# Mutating a nanobody against competence protein ComFB

The nanobody in this study covers a largely helical surface of competence protein ComFB from Arcobacteraceae, where acidic side chains lie among aromatic and aliphatic ones. All structures and effects on binding described here are inferred by computation, and none has been observed experimentally.

Target sequence, possibly a single domain: MNVIEQLEKLLKTEVLIQVNEEIKVIEKFLLKQKDSEDLKVELDYMLDVKKYYEQVLLHIDKKILSEEDAVKILQDLEDMRDDEDDI

Starting nanobody: EVKLVESGGGLVQPGGSLRLSCAASGSYIIFLAMGWYRQTPGKQRDLVADISISDRTNYGDSVKGRFTISRDNTKNTVYLQMNSLKPEDTAVYYCYGRDIKGNIYWGQGTQVTVSS

Modelled complex:
């Protein structure tokens, strides 16, 4: 499986699922705390993250995304996973 | 390497209009939050306008209703349409971009002068 196929699989089966779950959690908290600017900022950030990865998938589908870019995105995702394991 | 190049600055009379352009290379602008800051001598850079990856826009209070930020993904370019220009809009205008890792990229700046 080449790096573009690995990235596509990771985005569809893990990353976007986790991002959508986080968005749902934030939206539930906002129902209880409708004035929270911190939750609004967090939601806006997660919506941008979701859009970013959706656009990566679009570039994969259009065969625009290079293998070099795919490697960089995979490395970024691996770095973010390591940070999540920290306290 | 992301590079941002501004153009469209110049001298204009009060009440006039200018359109600034920011051409990006090294990344597609659909992967960046993009925006404009301006700076006058002796002051901090002030937010003029930004547009998020999700196309949400935000404007500085002094420019709301007069300035419009937009993007053209086919030209990989962000625009700032500046209408009803005033002398206090005189500044160096900087394009910026921010990727999802938080890296910030600045253009070189373009001078806008509003004077009779």
């Amino acid at each position: 499986m080449n790096v573009i196929e690995q990235l596509e699989k990771l985005l569809k089966t893990e990353v976007l699922i986790q991002v959508n779950e986080e968005i749902k959690v934030i939206e539930k908290f906002l129902l209880k705390q409708k004035d929270s600017e911190d939750l609004k900022v967090e939601l806006d950030y997660m919506l941008d993250v979701k859009k970013y990865y959706e656009q990566v998938l679009l570039h994969i589908d259009k065969k625009i995304l290079s293998e070099e870019d795919a490697v960089k995105i995979l490395q970024d995702l691996e770095d973010m996973r390591d940070d999540e394991d920290d306290i | 390497e992301v590079k941002l190049v501004e153009s469209g600055g110049g001298l204009v009379q009060p009440g006039g209009s200018l359109r600034l352009s920011c051409a990006a290379s090294g990344s597609y602008i659909i992967f960046l939050a993009m925006g404009w800051y301006r700076q006058t001598p002796g002051k901090q850079r002030d937010l003029v306008a930004d547009i998020s990856i999700s196309d949400r826009t935000n404007y500085g209070d002094s420019v709301k209703g007069r300035f419009t930020i937009s993007r053209d993904n086919t030209k990989n370019t962000v625009y700032l349409q500046m209408n009803s220009l005033k002398p206090e809009d005189t500044a160096v205008y900087y394009c910026y971009g921010r990727d999802i890792k938080g890296n910030i990229y600045w253009g070189q700046g373009t001078q806008v002068t509003v004077s009779s």

Residues are numbered sequentially along each chain, without an antibody numbering scheme. Mutations are always in the binder, and each variant is compared with its parent, the best design so far. At the start, the binder's CDR1 loop lies near target Gln55 and His59, CDR2 near target Asp44 and Asp48, and CDR3 near target Tyr52 and Asp76.

## Ser54Thr

Problem: What does Ser54Thr, in CDR2, do to the starting design?

Solution: It is expected to reduce affinity sharply. Binder Ser54 hydrogen-bonds to target Asp48 and the backbone of Leu47. Threonine keeps the hydroxyl, but the variant cannot be placed reliably on the target. The extra methyl may be awkward in this particular pose.

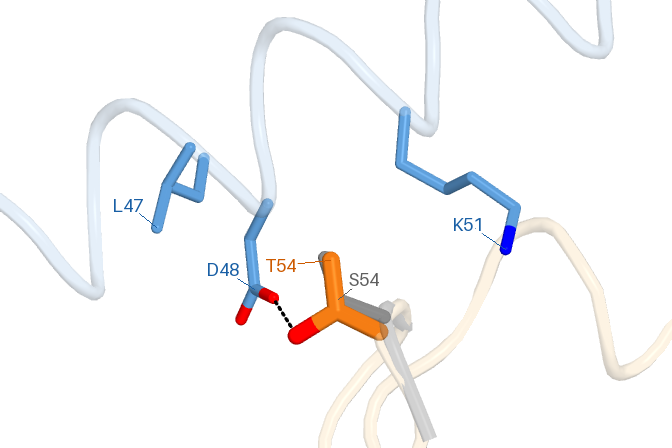
Ser54Thr is shown with the old side chain in gray, the new one in orange, and target Leu47, Asp48 and Lys51 in blue. These views use one predicted model apiece and draw its polar contacts as dashes; the text counts only contacts that most of the models share.

## Ile53Thr

Problem: How does the neighboring mutation Ile53Thr fare?

Solution: The variant is far superior by the score and becomes the parent. Binder Ile53 rests against target Asp48, Lys51 and Tyr52, whereas threonine hydrogen-bonds to the Asp48 backbone. The pose shifts, and binder Tyr28 gains a hydrogen bond to target His59 and contacts with Leu65 and Asp69, while some other CDR1 contacts go. The benefit may come from this repositioning as much as from the local bond.

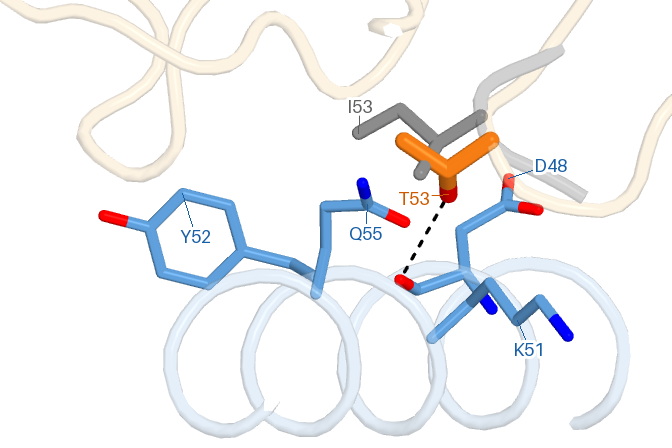
Ile53Thr is shown with target Asp48, Lys51, Tyr52 and Gln55.

## Ser52Ala/Arg56Lys

Problem: What follows from Ser52Ala/Arg56Lys, both in CDR2?

Solution: The pair is expected to reduce affinity. Alanine lacks the hydroxyl that binder Ser52 offers target Asp48. Lysine keeps the salt bridge to target Asp44 but loses arginine's bridge to Asp48. Binder Ser54 also lets go of the target Leu47 backbone. Weaker engagement of Asp48 is a plausible cause, though the two mutations cannot be judged separately.

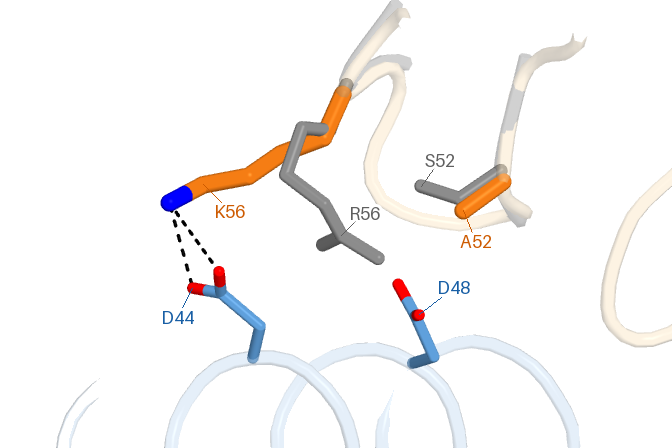
Ser52Ala/Arg56Lys is shown with target Asp44 and Asp48.

## Tyr28Phe

Problem: What is the effect of Tyr28Phe in CDR1?

Solution: This variant is inferior by the score. Phenylalanine still lies against target His59, Leu65 and Asp69, but it has no hydroxyl and the hydrogen bond to His59 disappears. Binder Ile30 also loses touch with His59. In this pose, the hydroxyl seems to help seat the loop.

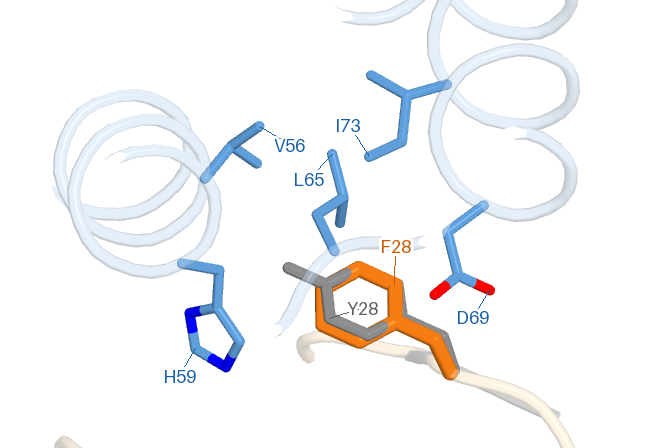
Tyr28Phe is shown with target His59, Leu65 and Asp69.

## Tyr28Asp/Arg56Leu

Problem: How does Tyr28Asp/Arg56Leu, spanning CDR1 and CDR2, compare with the parent?

Solution: A large reduction in affinity is expected, and no dependable pose emerges. Aspartate would put a negative charge near target Asp69, while leucine cannot form arginine's salt bridges to target Asp44 and Asp48. Either change could contribute.

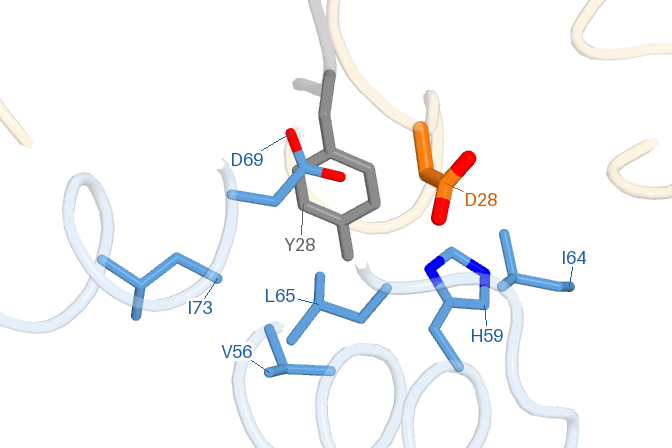
Tyr28Asp, laid onto the parent's pose, is shown with target His59, Leu65 and Asp69.

## Leu32Tyr

Problem: What happens with Leu32Tyr in CDR1?

Solution: By the score, it is far inferior. Binder Leu32 nestles against target Asp48 and Tyr52, and with tyrosine the binding geometry becomes uncertain. A long, rigid ring may not fit the space that leucine occupies.

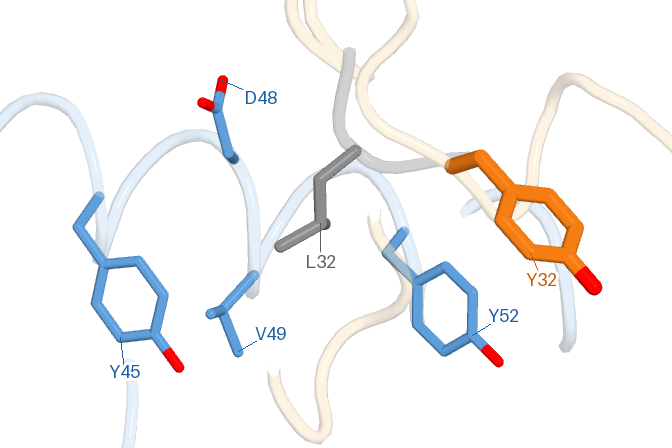
Leu32Tyr is shown with target Tyr45, Asp48, Val49 and Tyr52.

## Ile100Gly

Problem: What does Ile100Gly do in CDR3?

Solution: Affinity is expected to fall steeply. Binder Ile100 sits on a hydrophobic patch formed by target Val49, Tyr52 and Met80. Glycine has no side chain to cover that patch and can loosen the loop, which may explain why no trustworthy pose is found.

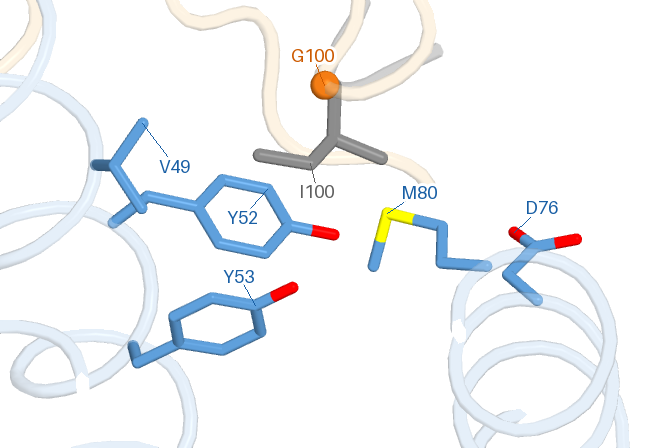
Ile100Gly is shown with target Val49, Tyr52 and Met80.

## Ser54Lys

Problem: How does Ser54Lys in CDR2 perform?

Solution: It is inferior by the score. Lysine lies along target Leu47, Asp48 and Lys51 and keeps the backbone hydrogen bond to Asp48, but serine's side-chain bonds to Asp48 and the Leu47 backbone vanish. No salt bridge replaces them, so a positive charge near this aspartate appears insufficient on its own.

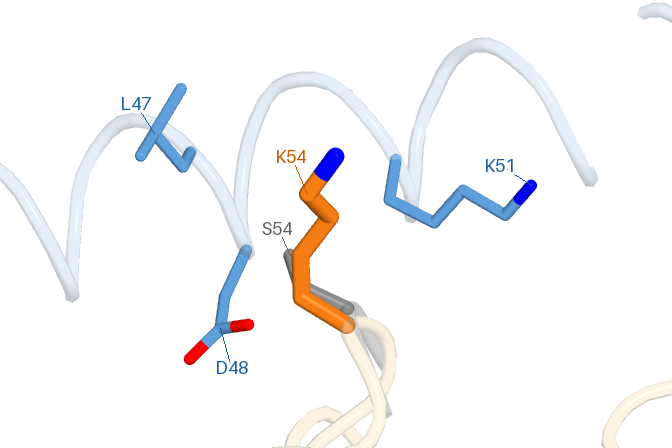
Ser54Lys is shown with target Leu47, Asp48 and Lys51.

## Leu32Met

Problem: What comes of Leu32Met in CDR1?

Solution: It is expected to reduce affinity greatly. Methionine is hydrophobic like leucine, yet the variant has no well-defined pose. Together with the tyrosine result, this suggests that the site beside target Asp48 and Tyr52 prefers leucine's compact, branched shape.

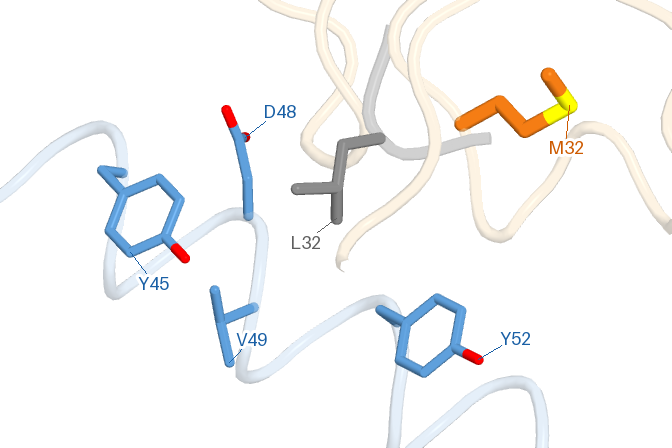
Leu32Met, laid onto the parent's pose, is shown with target Tyr45, Asp48, Val49 and Tyr52.

## Arg56Asn/Ile100Leu

Problem: How does the binder respond to Arg56Asn/Ile100Leu, in CDR2 and CDR3?

Solution: The combination is far inferior by the score. Asparagine only grazes target Asp44, and both of arginine's salt bridges are gone. Leucine keeps isoleucine's contacts with target Val49, Tyr52 and Met80 and adds Tyr53. The lost charge is the more visible explanation, but a cost from leucine cannot be excluded.

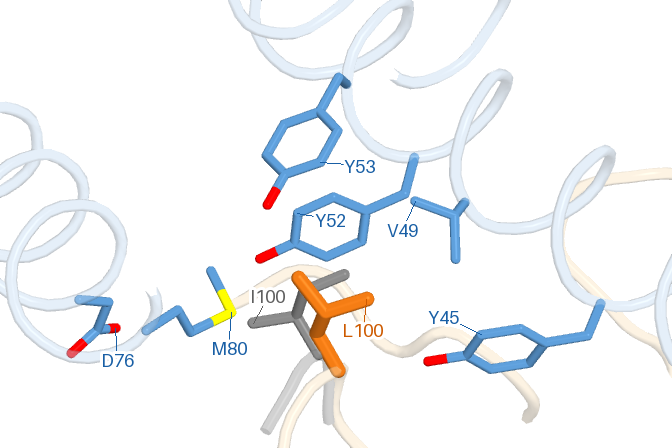
Ile100Leu is shown with target Val49, Tyr52, Tyr53 and Met80.

## Thr53Ser/Ser54His

Problem: What is the result of Thr53Ser/Ser54His, adjacent mutations in CDR2?

Solution: Reduced affinity is expected. Binder Ser53 adds hydrogen bonds to target Asp48. Binder His54 also bonds to Asp48 and touches target Asp44 and Leu47, but gives up the backbone bond to Asp48 and the bond to the Leu47 backbone. The larger ring may disturb the loop, although neither mutation is tested alone.

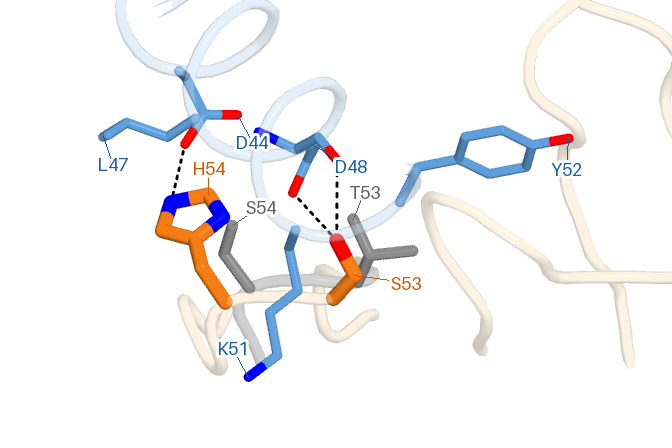
Thr53Ser/Ser54His is shown with target Asp44, Leu47, Asp48 and Lys51.

## Lys101Tyr

Problem: How does Lys101Tyr in CDR3 affect the design?

Solution: The score marks it as far inferior. Binder Lys101 forms salt bridges with target Asp76 and Asp79 and touches Met80, whereas tyrosine engages only Asp76, through contact and a hydrogen bond. The pose shifts, separating binder Arg56 from its salt bridge with target Asp44 and binder Ile100 from target Val49. The paired aspartates appear to favor a positive partner.

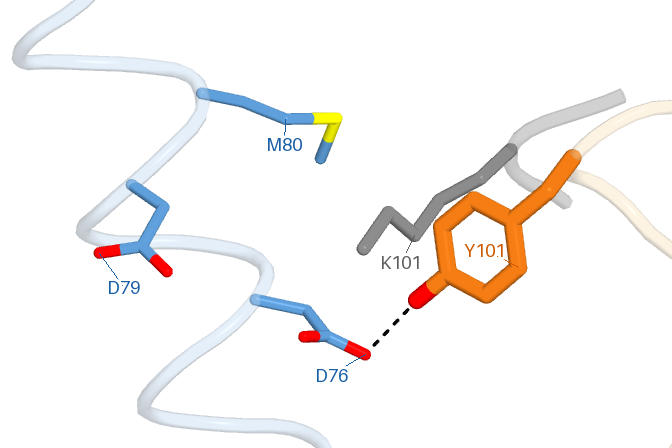
Lys101Tyr is shown with target Asp76, Asp79 and Met80.

## Ile30Phe

Problem: What does Ile30Phe bring to CDR1?

Solution: It is expected to reduce affinity by a wide margin. Binder Ile30 touches target Tyr52, Gln55, Val56 and His59, but phenylalanine keeps only Val56 and His59. Binder Tyr28 also loses its hydrogen bond to His59, and binder Leu32 its contact with target Asp48. The ring probably unsettles the surrounding loop.

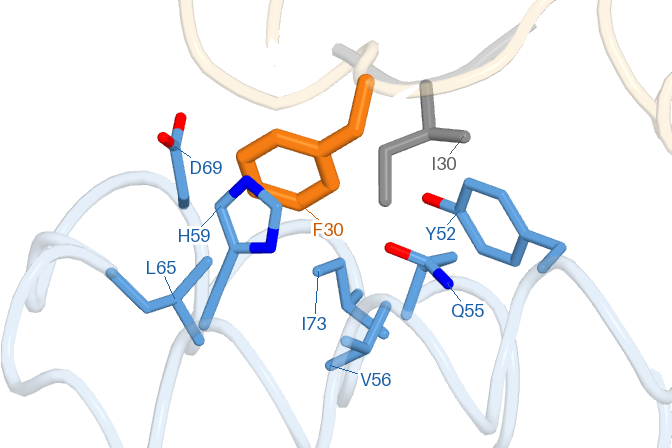
Ile30Phe is shown with target Tyr52, Gln55, Val56 and His59.

## Ile30Val

Problem: And what about Ile30Val at the same position?

Solution: This variant is inferior by the score. Valine, one carbon smaller, retains target Tyr52 and Gln55 but no longer reaches Val56 or His59. In this pose, isoleucine seems to span the site better than either the smaller or the larger side chain.

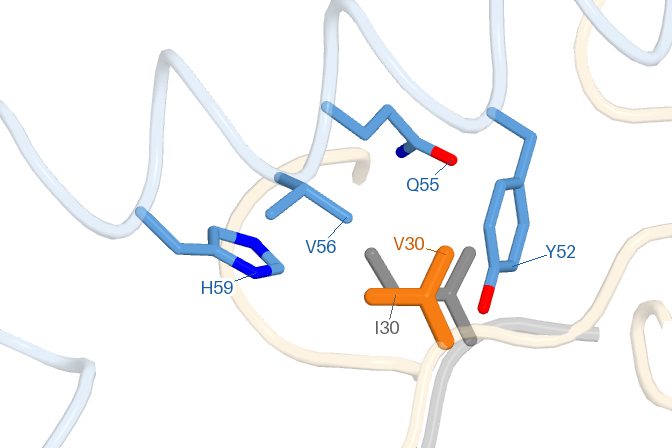
Ile30Val is shown with target Tyr52, Gln55, Val56 and His59.

## Tyr28Ile/Ser54Thr

Problem: What happens when Tyr28Ile/Ser54Thr changes CDR1 and CDR2 together?

Solution: The pair is expected to enhance affinity, and this variant becomes the parent. Binder Ile28 makes no lasting contact with the target, and the pose shifts. Binder Ile29 now meets target Val56 and His59, while binder Ile30 leaves target Tyr52, Gln55 and Val56 for Asp69.

Binder Thr54 loses serine's bond to the target Leu47 backbone, but keeps both kinds of hydrogen bond to Asp48 and lies against Leu47, Asp48 and Lys51. Since Ser54Thr alone does poorly in the starting design, its effect evidently depends on the rest of the binder. The gain belongs to the pair.

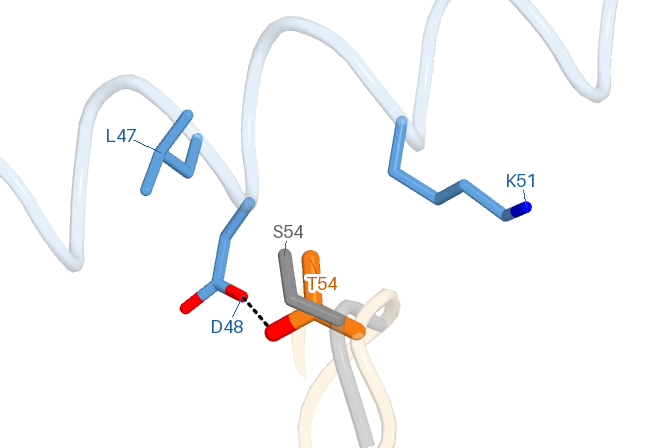
Ser54Thr is shown with target Leu47, Asp48 and Lys51.

## Ile100Tyr

Problem: How does Ile100Tyr in CDR3 fare in the new parent?

Solution: A major reduction in affinity is expected. Binder Ile100 now fits among target Val49, Tyr52, Asp76 and Met80, and tyrosine leaves the complex without a convincing pose. With glycine also doing poorly, the site seems to need hydrophobic bulk of moderate size.

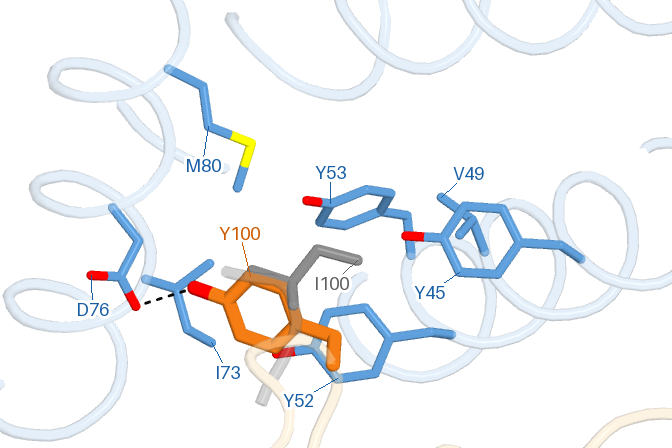
Ile100Tyr is shown with target Val49, Tyr52, Asp76 and Met80.

## Thr53Tyr/Ile100Pro

Problem: What is the effect of Thr53Tyr/Ile100Pro, in CDR2 and CDR3?

Solution: The variant is far inferior by the score. Binder Tyr53 reaches target Gln55 but loses threonine's hydrogen bond to the Asp48 backbone. Proline keeps only target Tyr52 from isoleucine's contacts, and binder Lys101 loses its salt bridge to target Asp76. A distorted CDR3 is a plausible cause, though the tyrosine may contribute too.

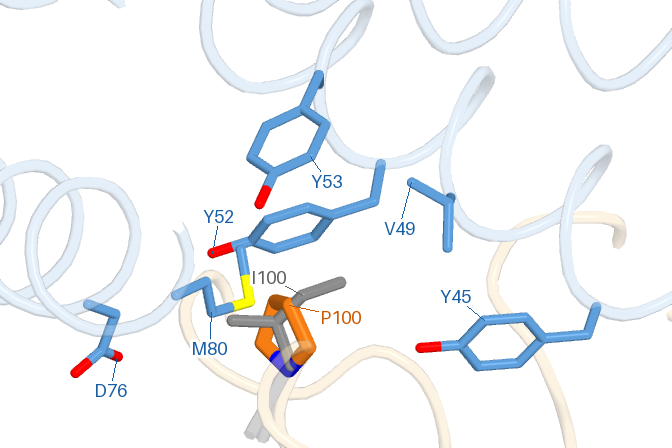
Ile100Pro is shown with target Val49, Tyr52, Asp76 and Met80.

## Thr53Ile

Problem: What does Thr53Ile, which restores the starting residue, do here?

Solution: Affinity is expected to stay about the same, and the parent is kept. Isoleucine trades the hydrogen bond to the target Asp48 backbone for packing against Asp48. The pose shifts: binder Ile30 returns to target Tyr52 and Gln55, binder Ile28 meets target Asp69, and binder Ile29 leaves target Val56 and His59.

Threonine's earlier advantage therefore depends on context. This variant also differs from the original Ser54Thr variant only by Tyr28Ile, suggesting that Ile28 helps the binder accommodate Thr54.

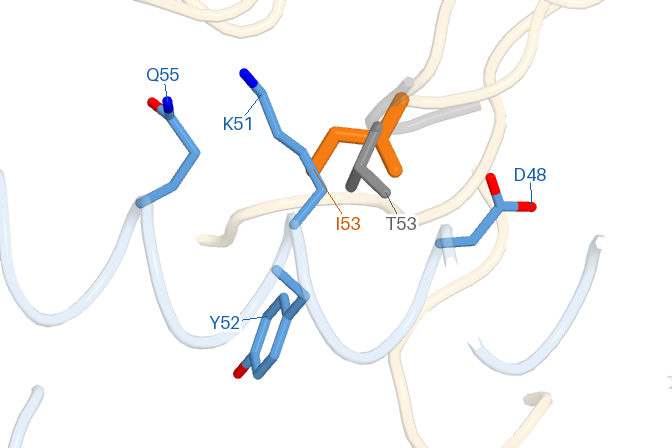
Thr53Ile is shown with target Asp48, Lys51, Tyr52 and Gln55.

## Arg56Leu

Problem: How does Arg56Leu in CDR2 perform on its own?

Solution: It is expected to reduce affinity. Leucine preserves the contact with target Asp44 but cannot make the salt bridge to Asp48. This single mutation supports the inference from the earlier pairs that arginine's pairing with the acidic surface matters.

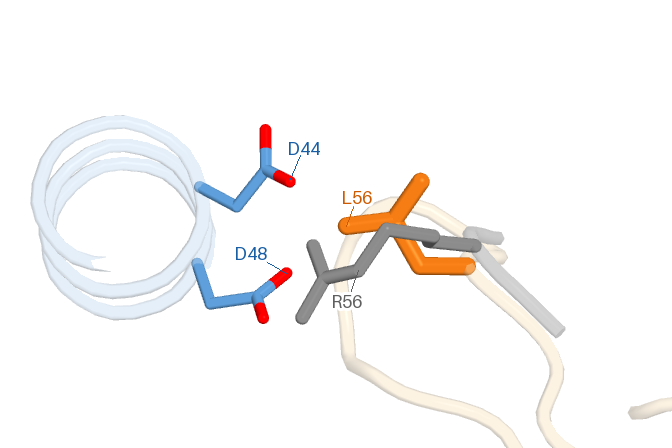
Arg56Leu is shown with target Asp44 and Asp48.

## The resulting design

The best design overall carries Tyr28Ile/Ile53Thr/Ser54Thr. It is far superior to the start by the score, and its interface is predicted with confidence.

Final nanobody: EVKLVESGGGLVQPGGSLRLSCAASGSIIIFLAMGWYRQTPGKQRDLVADISTTDRTNYGDSVKGRFTISRDNTKNTVYLQMNSLKPEDTAVYYCYGRDIKGNIYWGQGTQVTVSS

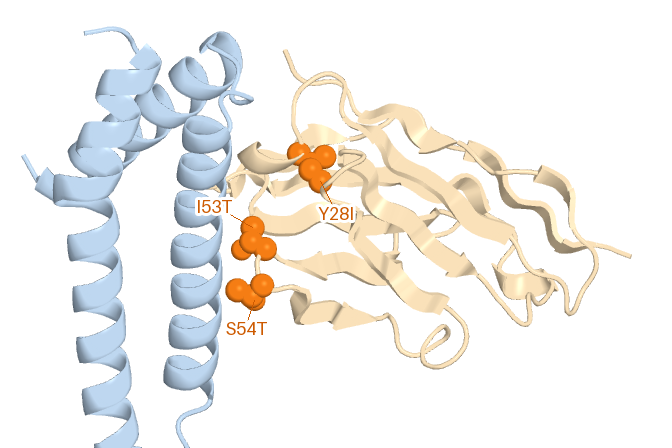
The final complex is shown with the target in pale blue, the binder in pale orange, and side chains that differ from the start as orange spheres.

## What this target wants from a binder

The predictions favor a cluster of polar partners around target Asp48: hydrogen bonds from binder Ser52, Thr53 and Thr54, and a salt bridge from Arg56. Position 54 does best with a small hydroxyl-bearing residue, with the choice depending on context, while position 53 can also take isoleucine in the final background. Target Asp76 and Asp79 favor a positive side chain, supplied by binder Lys101. Binder Asp99 pairs with target Lys72 but also sits near the like charge of Asp76, and no variant tests it.

Between these charged regions, the predictions favor branched aliphatic side chains, with binder Leu32 against target Tyr45, Val49 and Tyr52, and binder Ile100 against target Val49, Tyr52 and Met80. The rest of CDR1 can settle in more than one way. In the final pose, binder Ile29 covers target Val56 and His59, and binder Ile30 lies against target Asp69, Lys72 and Ile73.

The predictions argue against removing the positive charge at binder positions 56 or 101, against the aromatic replacements tried at 30, 32 and 100, and against shrinking Ile30 or Ile100. Even conservative swaps such as Leu32Met can be costly, and a mutation is best reassessed whenever other parts of the binder change.